# Substitutions at an antibody interface with a bacterial endonuclease

The target is an endonuclease from Bacteria, and the sequence shown may be one domain of it.

Target sequence: MPFHVYILRSESTNRFYIGQTQDLEERLVYHNANYSKSLRNRGPWHLVYKQGYSTRVEAVRRERQIKSWKDRDMIERLVRASR

Starting antibody, VH and VL: VH: EVQLVESGGGLVRPGRSLRLSCTVSGFTSRINNISWVRQAPGKGLEWISFIMYSRHKQTKEYAASVKGRFTISRDDSKNIAYLQMNSLKTEDTAVYYCTRESYLIRRGVVIIYMDVWGQGTTVTVSS VL: DIQMTQSPSSLSASVGDRVTITCRTSQDIYKSLAWYQQKPGKAPKLLIFDASRLQTGVPSRFSGSGSGTVFTLTISSLQPEDFAAYYCQQNFNPDRTFGQGTRLEIK

Structures and binding outcomes alike were computed by a structure prediction model that scores interfaces; nothing here was measured, and whether any of these designs really binds is unknown. Residues are numbered sequentially along each chain.

## 1. VH M52->L with VH Y103->N

Placed together in the starting design, M52->L and Y103->N were predicted to shift binding to the target unfavorably, and by a large margin. The starting design therefore remained the working design. M52 sits in CDR-H2, where it lay against target V29 and Y30. Y103, in CDR-H3, hydrogen-bonded to target E25 and also contacted V29. The model could not place the variant's interface with confidence, so its new contacts cannot be read. One likely factor is the loss of tyrosine's large aromatic ring at VH 103, since asparagine is much smaller, but the two substitutions were not separated.

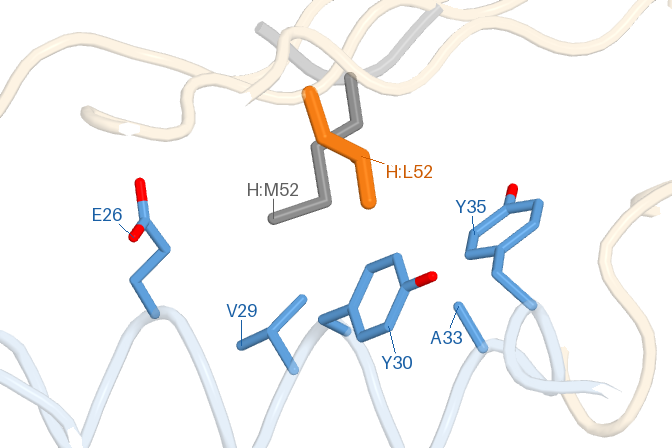
VH M52->L, with the old side chain in gray, the new one in orange and target residues E26, V29, Y30, A33 and Y35 in blue. Each close-up shows one of several predicted models, with close polar atoms joined by dashes; the text counts only contacts that most of the models share.

## 2. VH I105->Y

Introduced into the working design, I105->Y produced a predicted loss in binding to the target, and it was not carried forward. I105 is a CDR-H3 residue that rested against target E25 and L28. The model again gave no reliable placement, so what Y105 would touch is unknown. Tyrosine is bulkier than isoleucine and carries a polar hydroxyl, and a plausible reading is that the space beside L28 suits a mid-sized, purely greasy side chain better.

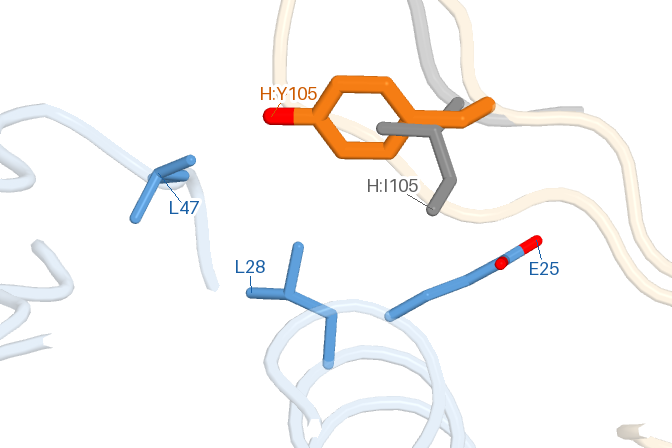
VH I105->Y, with target residues E25, L28 and L47.

## 3. VL F92->Q

With F92->Q included, the binder was predicted to underperform the working design, which stayed unchanged. F92 lies in CDR-L3. Its side chain covered target G43 and P44, while its backbone hydrogen-bonded to target Y35. No trustworthy interface was modelled for Q92, so the fate of that backbone bond is unknown. Glutamine swaps a hydrophobic ring for a polar amide, which is probably a poorer neighbor for P44.

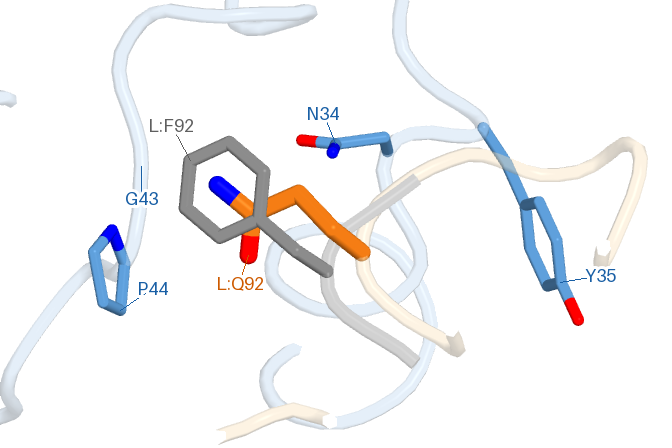
VL F92->Q, with target residues N34, Y35, G43 and P44.

## 4. VH R30->M with VL Y30->H

When R30->M in VH and Y30->H in VL were made together, the binder was expected to bind the target much worse, and neither was kept. The two residues share a number but sit on different chains. VH R30, in CDR-H1, formed salt bridges with target D23 and E25. VL Y30, in CDR-L1, lay against target E11, S12 and P44. The model offered no dependable interface for the variant. Methionine has no charge to offer two acidic residues, which probably contributed, but the share owed to the histidine cannot be told from this pair.

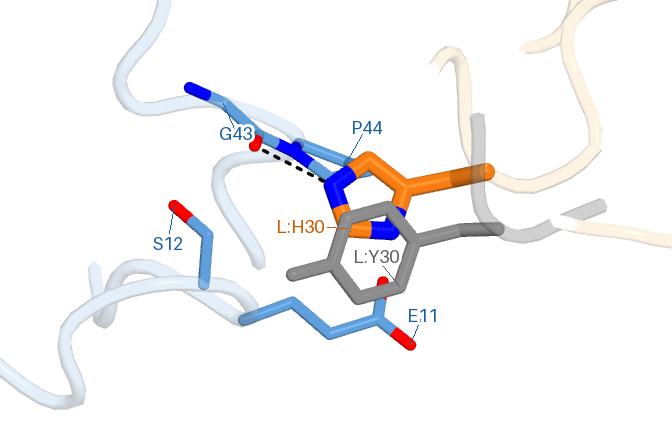
VL Y30->H, with target residues E11, S12, G43 and P44.

## 5. VL N93->S

N93->S, when placed in the working design, was predicted to leave binding to the target about where it was, and the working design kept its asparagine. N93 is in CDR-L3 and made only marginal contact with target N41. S93 made similarly slight contact, this time with target N34. Both side chains are small and polar, and with so little contact before or after, the flat result is unsurprising.

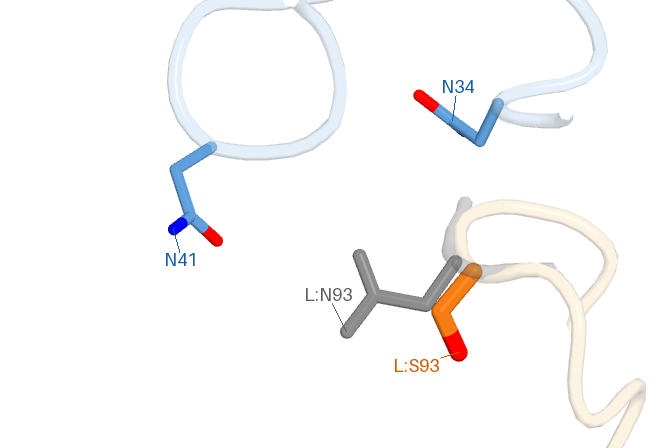
VL N93->S, with target residues N34 and N41.

## 6. VH M52->F with VL Y30->F

Introduced together into the working design, M52->F in VH and Y30->F in VL produced a predicted gain in binding to the target. Both were carried forward. In CDR-H2, M52 had contacted target V29 and Y30; F52 contacted Y30 and Y35. In CDR-L1, F30 kept the tyrosine's three neighbors, target E11, S12 and P44. Elsewhere, VH N33 gained a hydrogen bond to target Y35, and VH K57 came to rest against Y30. An aromatic ring at VH 52 is a natural companion for two tyrosines, which may help explain the gain, although the variant does not show which substitution earned it.

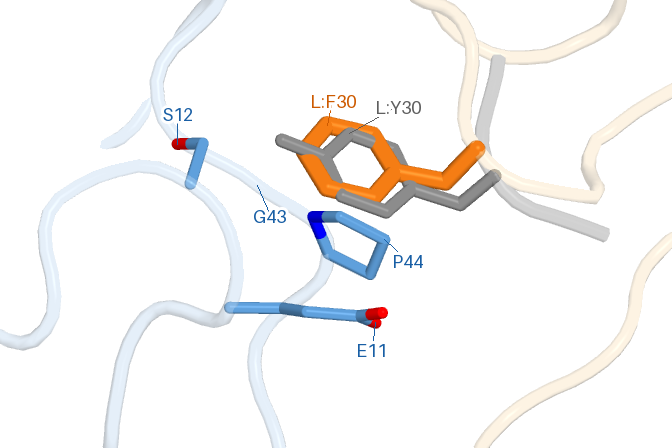
VL Y30->F, with target residues E11, S12, G43 and P44.

## 7. VH I112->F

With I112->F included, the binder was predicted to outbind the working design, and F112 was carried forward. This CDR-H3 residue had touched only target A33. F112 reached V29 and N32 as well as A33, while VH I31 gave up its contact with V29. Because this substitution was made alone, the predicted gain belongs to it. The likely reason is size: the larger hydrophobic ring covers more of the target than isoleucine did.

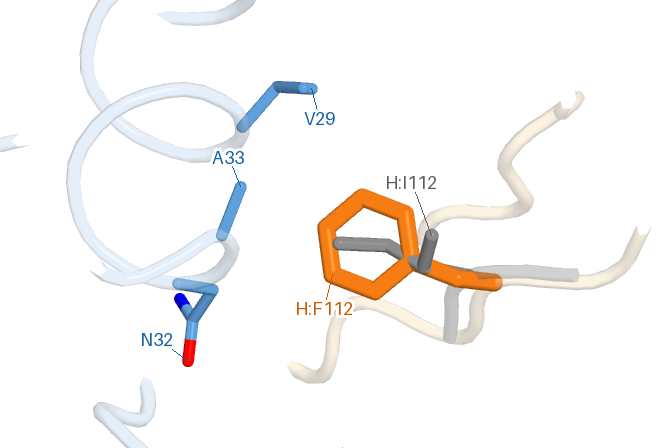
VH I112->F, with target residues V29, N32 and A33.

## 8. VH R30->K with VH I105->V

When R30->K and I105->V were made together, the binder was expected to bind the target worse, and the working design kept R30 and I105. In CDR-H1, K30 held the salt bridge with target D23 but lost the one with E25. In CDR-H3, I105 had been resting against target L28, whereas V105 only grazed E25 and L28. VH I31 and H56 gained contacts with V29 and E26 respectively, and VH K57 lost its contact with E26. The lost salt bridge and valine's smaller size both fit the decline, but their shares cannot be divided.

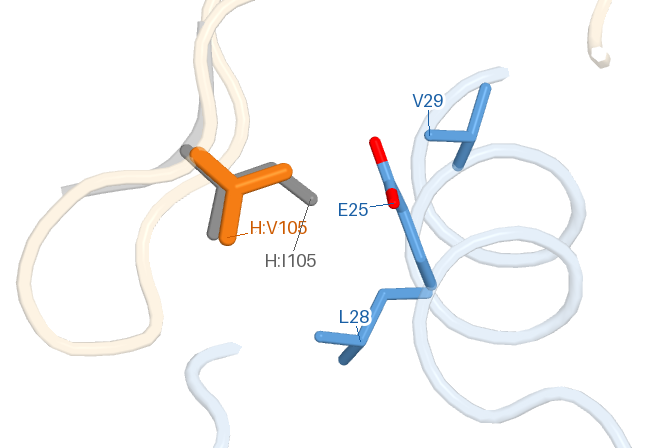
VH I105->V, with target residues E25, L28 and V29.

## 9. VH V109->T with VL F30->Y

V109->T in VH and F30->Y in VL, when placed together in the working design, were predicted to shift binding to the target unfavorably. Neither was kept. V109, in CDR-H3, lay against target H46; T109 stayed there and added a hydrogen bond to it. In CDR-L1, Y30 kept the same contacts as F30, with target E11, S12 and P44. Around them, VH I31 regained V29, the backbone of VH H56 hydrogen-bonded to E26, and VH K57 lost its contact with E26. These contacts do not explain the predicted loss, nor do they say which substitution caused it.

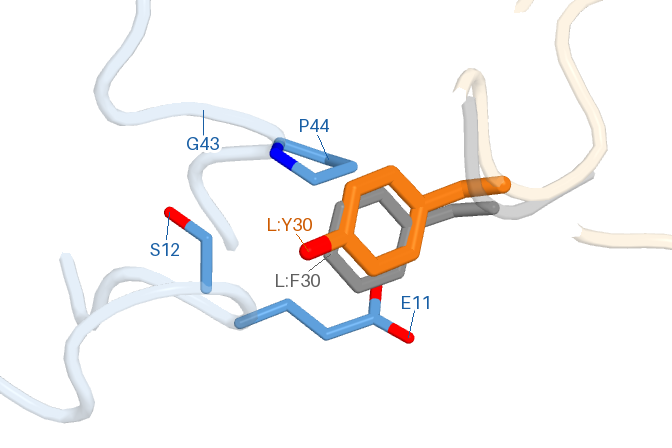
VL F30->Y, with target residues E11, S12, G43 and P44.

## 10. VH F50->N with VL F92->I

Introduced together into the working design, F50->N in VH and F92->I in VL produced a predicted gain in binding to the target, and both were carried forward. In CDR-H2, F50 had been lying against target Y35; N50 made a hydrogen bond to it instead. In CDR-L3, I92 kept contact with target P44 but lost G43, along with a backbone hydrogen bond to N34. VH N33 also lost its hydrogen bond to Y35, and VH V110 its contact with V29. The new polar contact with Y35 may have helped, since tyrosine can hydrogen-bond as well as stack, but the contributions were not separated.

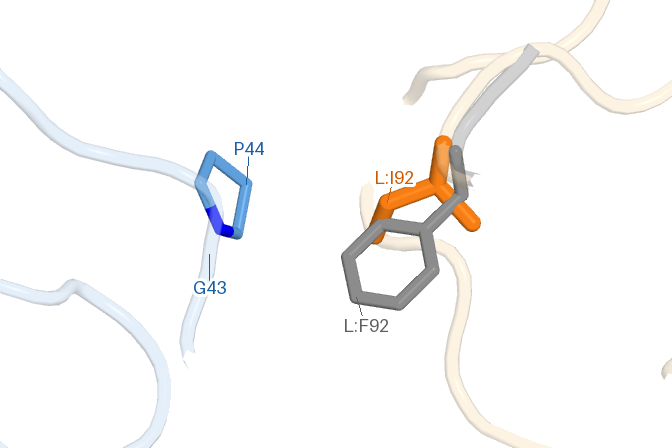
VL F92->I, with target residues G43 and P44.

## 11. VH H56->S with VL S32->R

With H56->S in VH and S32->R in VL included, the binder was predicted to track the working design closely, and neither was adopted. In CDR-H2, H56 had only brushed target E26, whereas S56 hydrogen-bonded to it. In CDR-L1, S32 had no lasting contact with the target; R32 formed a salt bridge with E11 and lay against P44. The added contacts brought no clear predicted benefit. One possible reason is that charged and polar groups must give up water to make such bonds, which can cancel much of the gain.

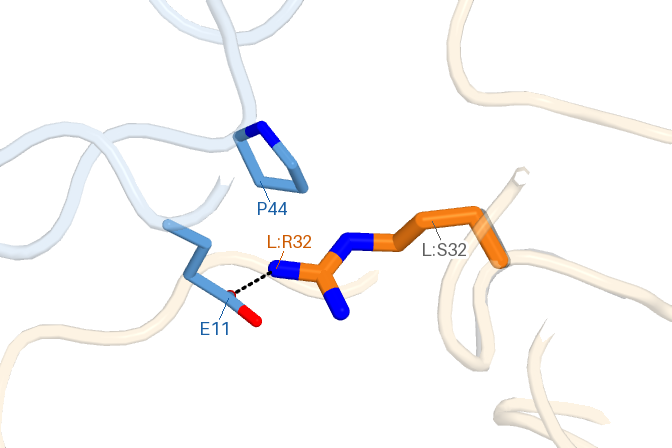
VL S32->R, with target residues E11 and P44.

## 12. VH K57->R

When K57->R was made, the binder was expected to bind the target about equally well, and K57 stayed. This CDR-H2 lysine lay against target Y30, with its positive charge near that of target R27. R57 kept Y30 and added a salt bridge with E26, but it too sat near R27. VH H56 also gained a hydrogen bond to D23. The attraction to E26 may have been offset by the repulsion from R27 that remained.

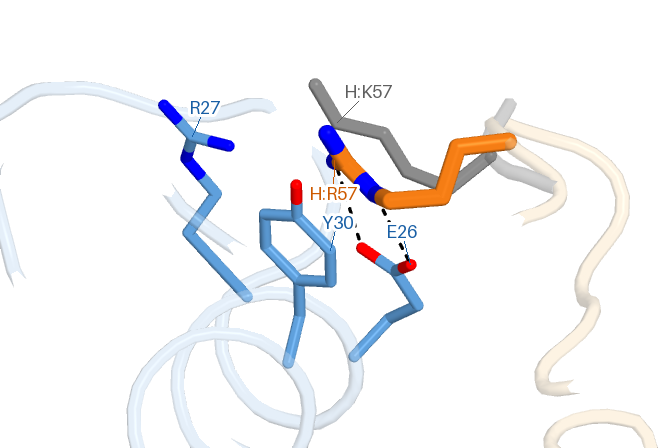
VH K57->R, with target residues E26, R27 and Y30.

## 13. VH V109->T with VL D95->K

V109->T in VH and D95->K in VL, when placed together in the working design, were predicted to shift binding to the target unfavorably, so both were left out. In CDR-H3, T109 remained against target H46 and hydrogen-bonded to it, as V109 had not. In CDR-L3, neither D95 nor K95 had a lasting contact with the target. The contacts alone do not account for the predicted loss, and the pair does not reveal its source.

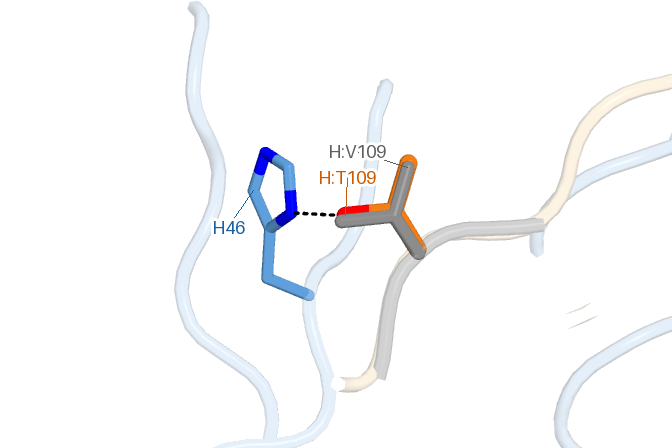
VH V109->T, made alongside VL D95->K, with target residue H46.

## 14. VH G108->Q with VH F112->Y

Introduced together into the working design, G108->Q and F112->Y produced a large predicted loss in binding to the target, and neither was kept. Both lie in CDR-H3. Q108 preserved the backbone-to-backbone hydrogen bond with target L47 and added side-chain contact there. Y112 hydrogen-bonded to the backbone of target V29 and A33 and still lay against N32 and A33, but it no longer lay against V29. VH N33, VH V110 and VL I92 gained contacts with Y35, V29 and N34 respectively, while VH I105 lost L28. With more contacts gained than lost, the list does not explain so large a decline.

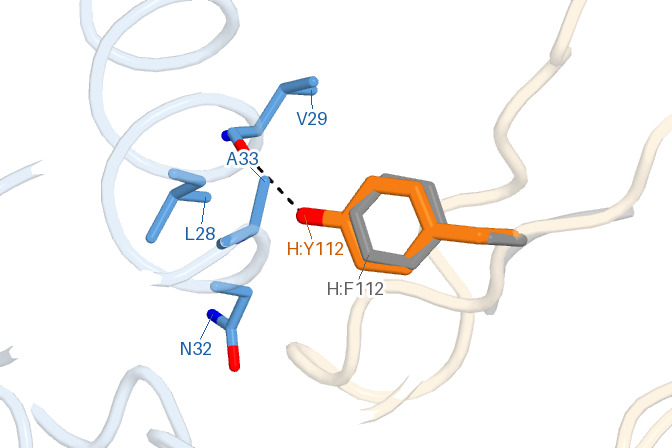
VH F112->Y, with target residues L28, V29, N32 and A33.

## 15. VH V109->T

With V109->T as the only substitution, the binder was predicted to underperform the working design, which kept V109. In this variant T109 scarcely met target H46, and no hydrogen bond appeared. The result shows that threonine is predicted to be unfavorable here without any partner. Threonine is close to valine in size but more polar, so the likeliest reason is weaker hydrophobic contact with the histidine.

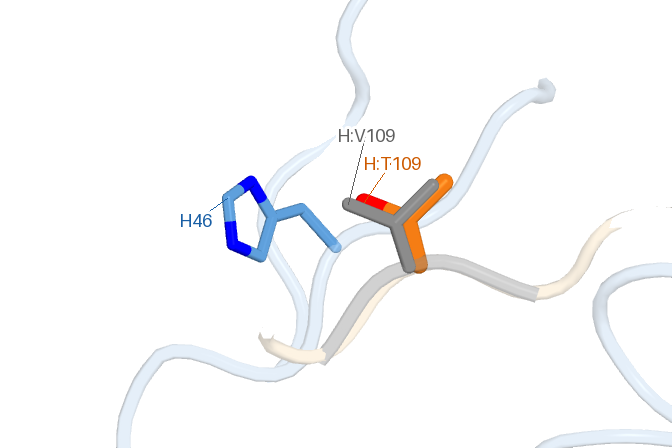
VH V109->T, made alone, with target residue H46.

## 16. VH Y103->M

When Y103->M was made, the binder was expected to bind the target much worse, and Y103 stayed. In CDR-H3, Y103 hydrogen-bonded to target E25 and lay against both E25 and V29. M103 kept only V29. VH I105 and V110 picked up contacts with E25 and V29, evidently without making up the difference. Methionine is greasy enough for V29 but cannot supply the lost hydrogen bond to E25, which probably accounts for much of the decline.

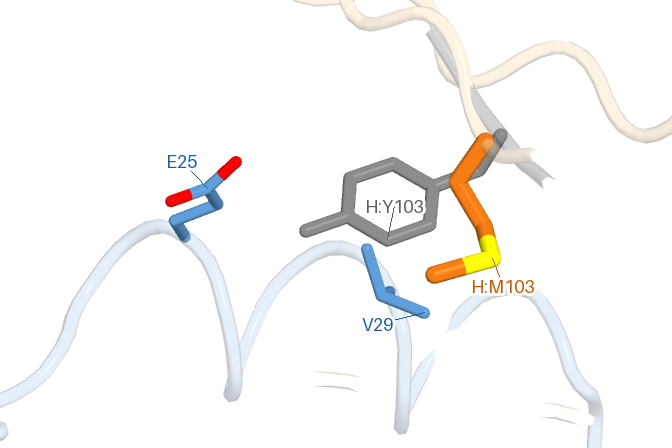
VH Y103->M, with target residues E25 and V29.

## The final design

The best design overall was the working design as it stood after trial 10. It carries F50->N, M52->F and I112->F in VH, and Y30->F and F92->I in VL, and it was predicted to bind far better than the starting antibody.

Final antibody, VH and VL: VH: EVQLVESGGGLVRPGRSLRLSCTVSGFTSRINNISWVRQAPGKGLEWISNIFYSRHKQTKEYAASVKGRFTISRDDSKNIAYLQMNSLKTEDTAVYYCTRESYLIRRGVVIFYMDVWGQGTTVTVSS VL: DIQMTQSPSSLSASVGDRVTITCRTSQDIFKSLAWYQQKPGKAPKLLIFDASRLQTGVPSRFSGSGSGTVFTLTISSLQPEDFAAYYCQQNINPDRTFGQGTRLEIK

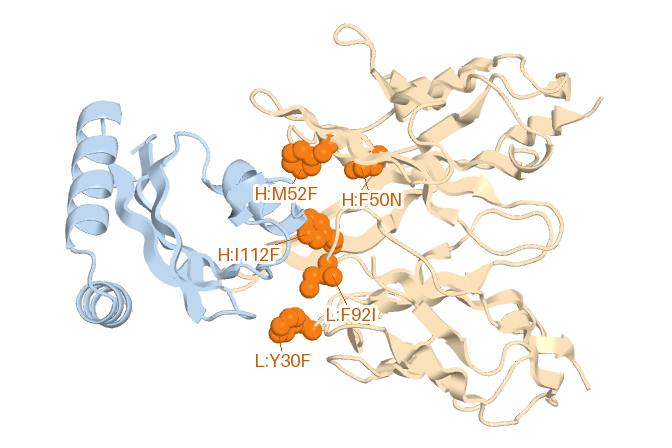
The whole final complex, with the target in pale blue, the binder in pale orange and the side chains that differ from the start as orange spheres.

## What this target wants from a binder

The predictions favor a VH-dominated interface around the target's 25-to-35 stretch, with VL covering E11, S12 and P44.

On the acidic side, VH 103 favors tyrosine, which pairs a hydrogen bond to E25 with contact on V29; methionine alone cost a great deal. VH 30 appears to want arginine, facing D23 and E25, though lysine and methionine were tried only in company.

In the greasier middle, VH 112 favors phenylalanine over isoleucine against V29, N32 and A33. Tyrosine there came with a large loss, but alongside G108->Q. VH 105 favors isoleucine beside L28: tyrosine alone did worse, and valine did worse in a pair. VH 109 favors valine against H46, even over threonine. An aromatic at VH 52, near Y30 and Y35, and asparagine at VH 50, bonding to Y35, both belong to improved pairs, so their individual worth is unproven.

On VL, position 92 favors a hydrophobic side chain against P44. Glutamine did worse, while isoleucine was part of a gain. At VL 30, phenylalanine and tyrosine make the same contacts, and the trials do not settle between them.

The predictions advise against trimming or adding polarity to the hydrophobic CDR-H3 contacts, and against giving up the partners of D23 and E25. They also caution against counting contacts as gains: new salt bridges to E11 and E26 brought no clear predicted benefit.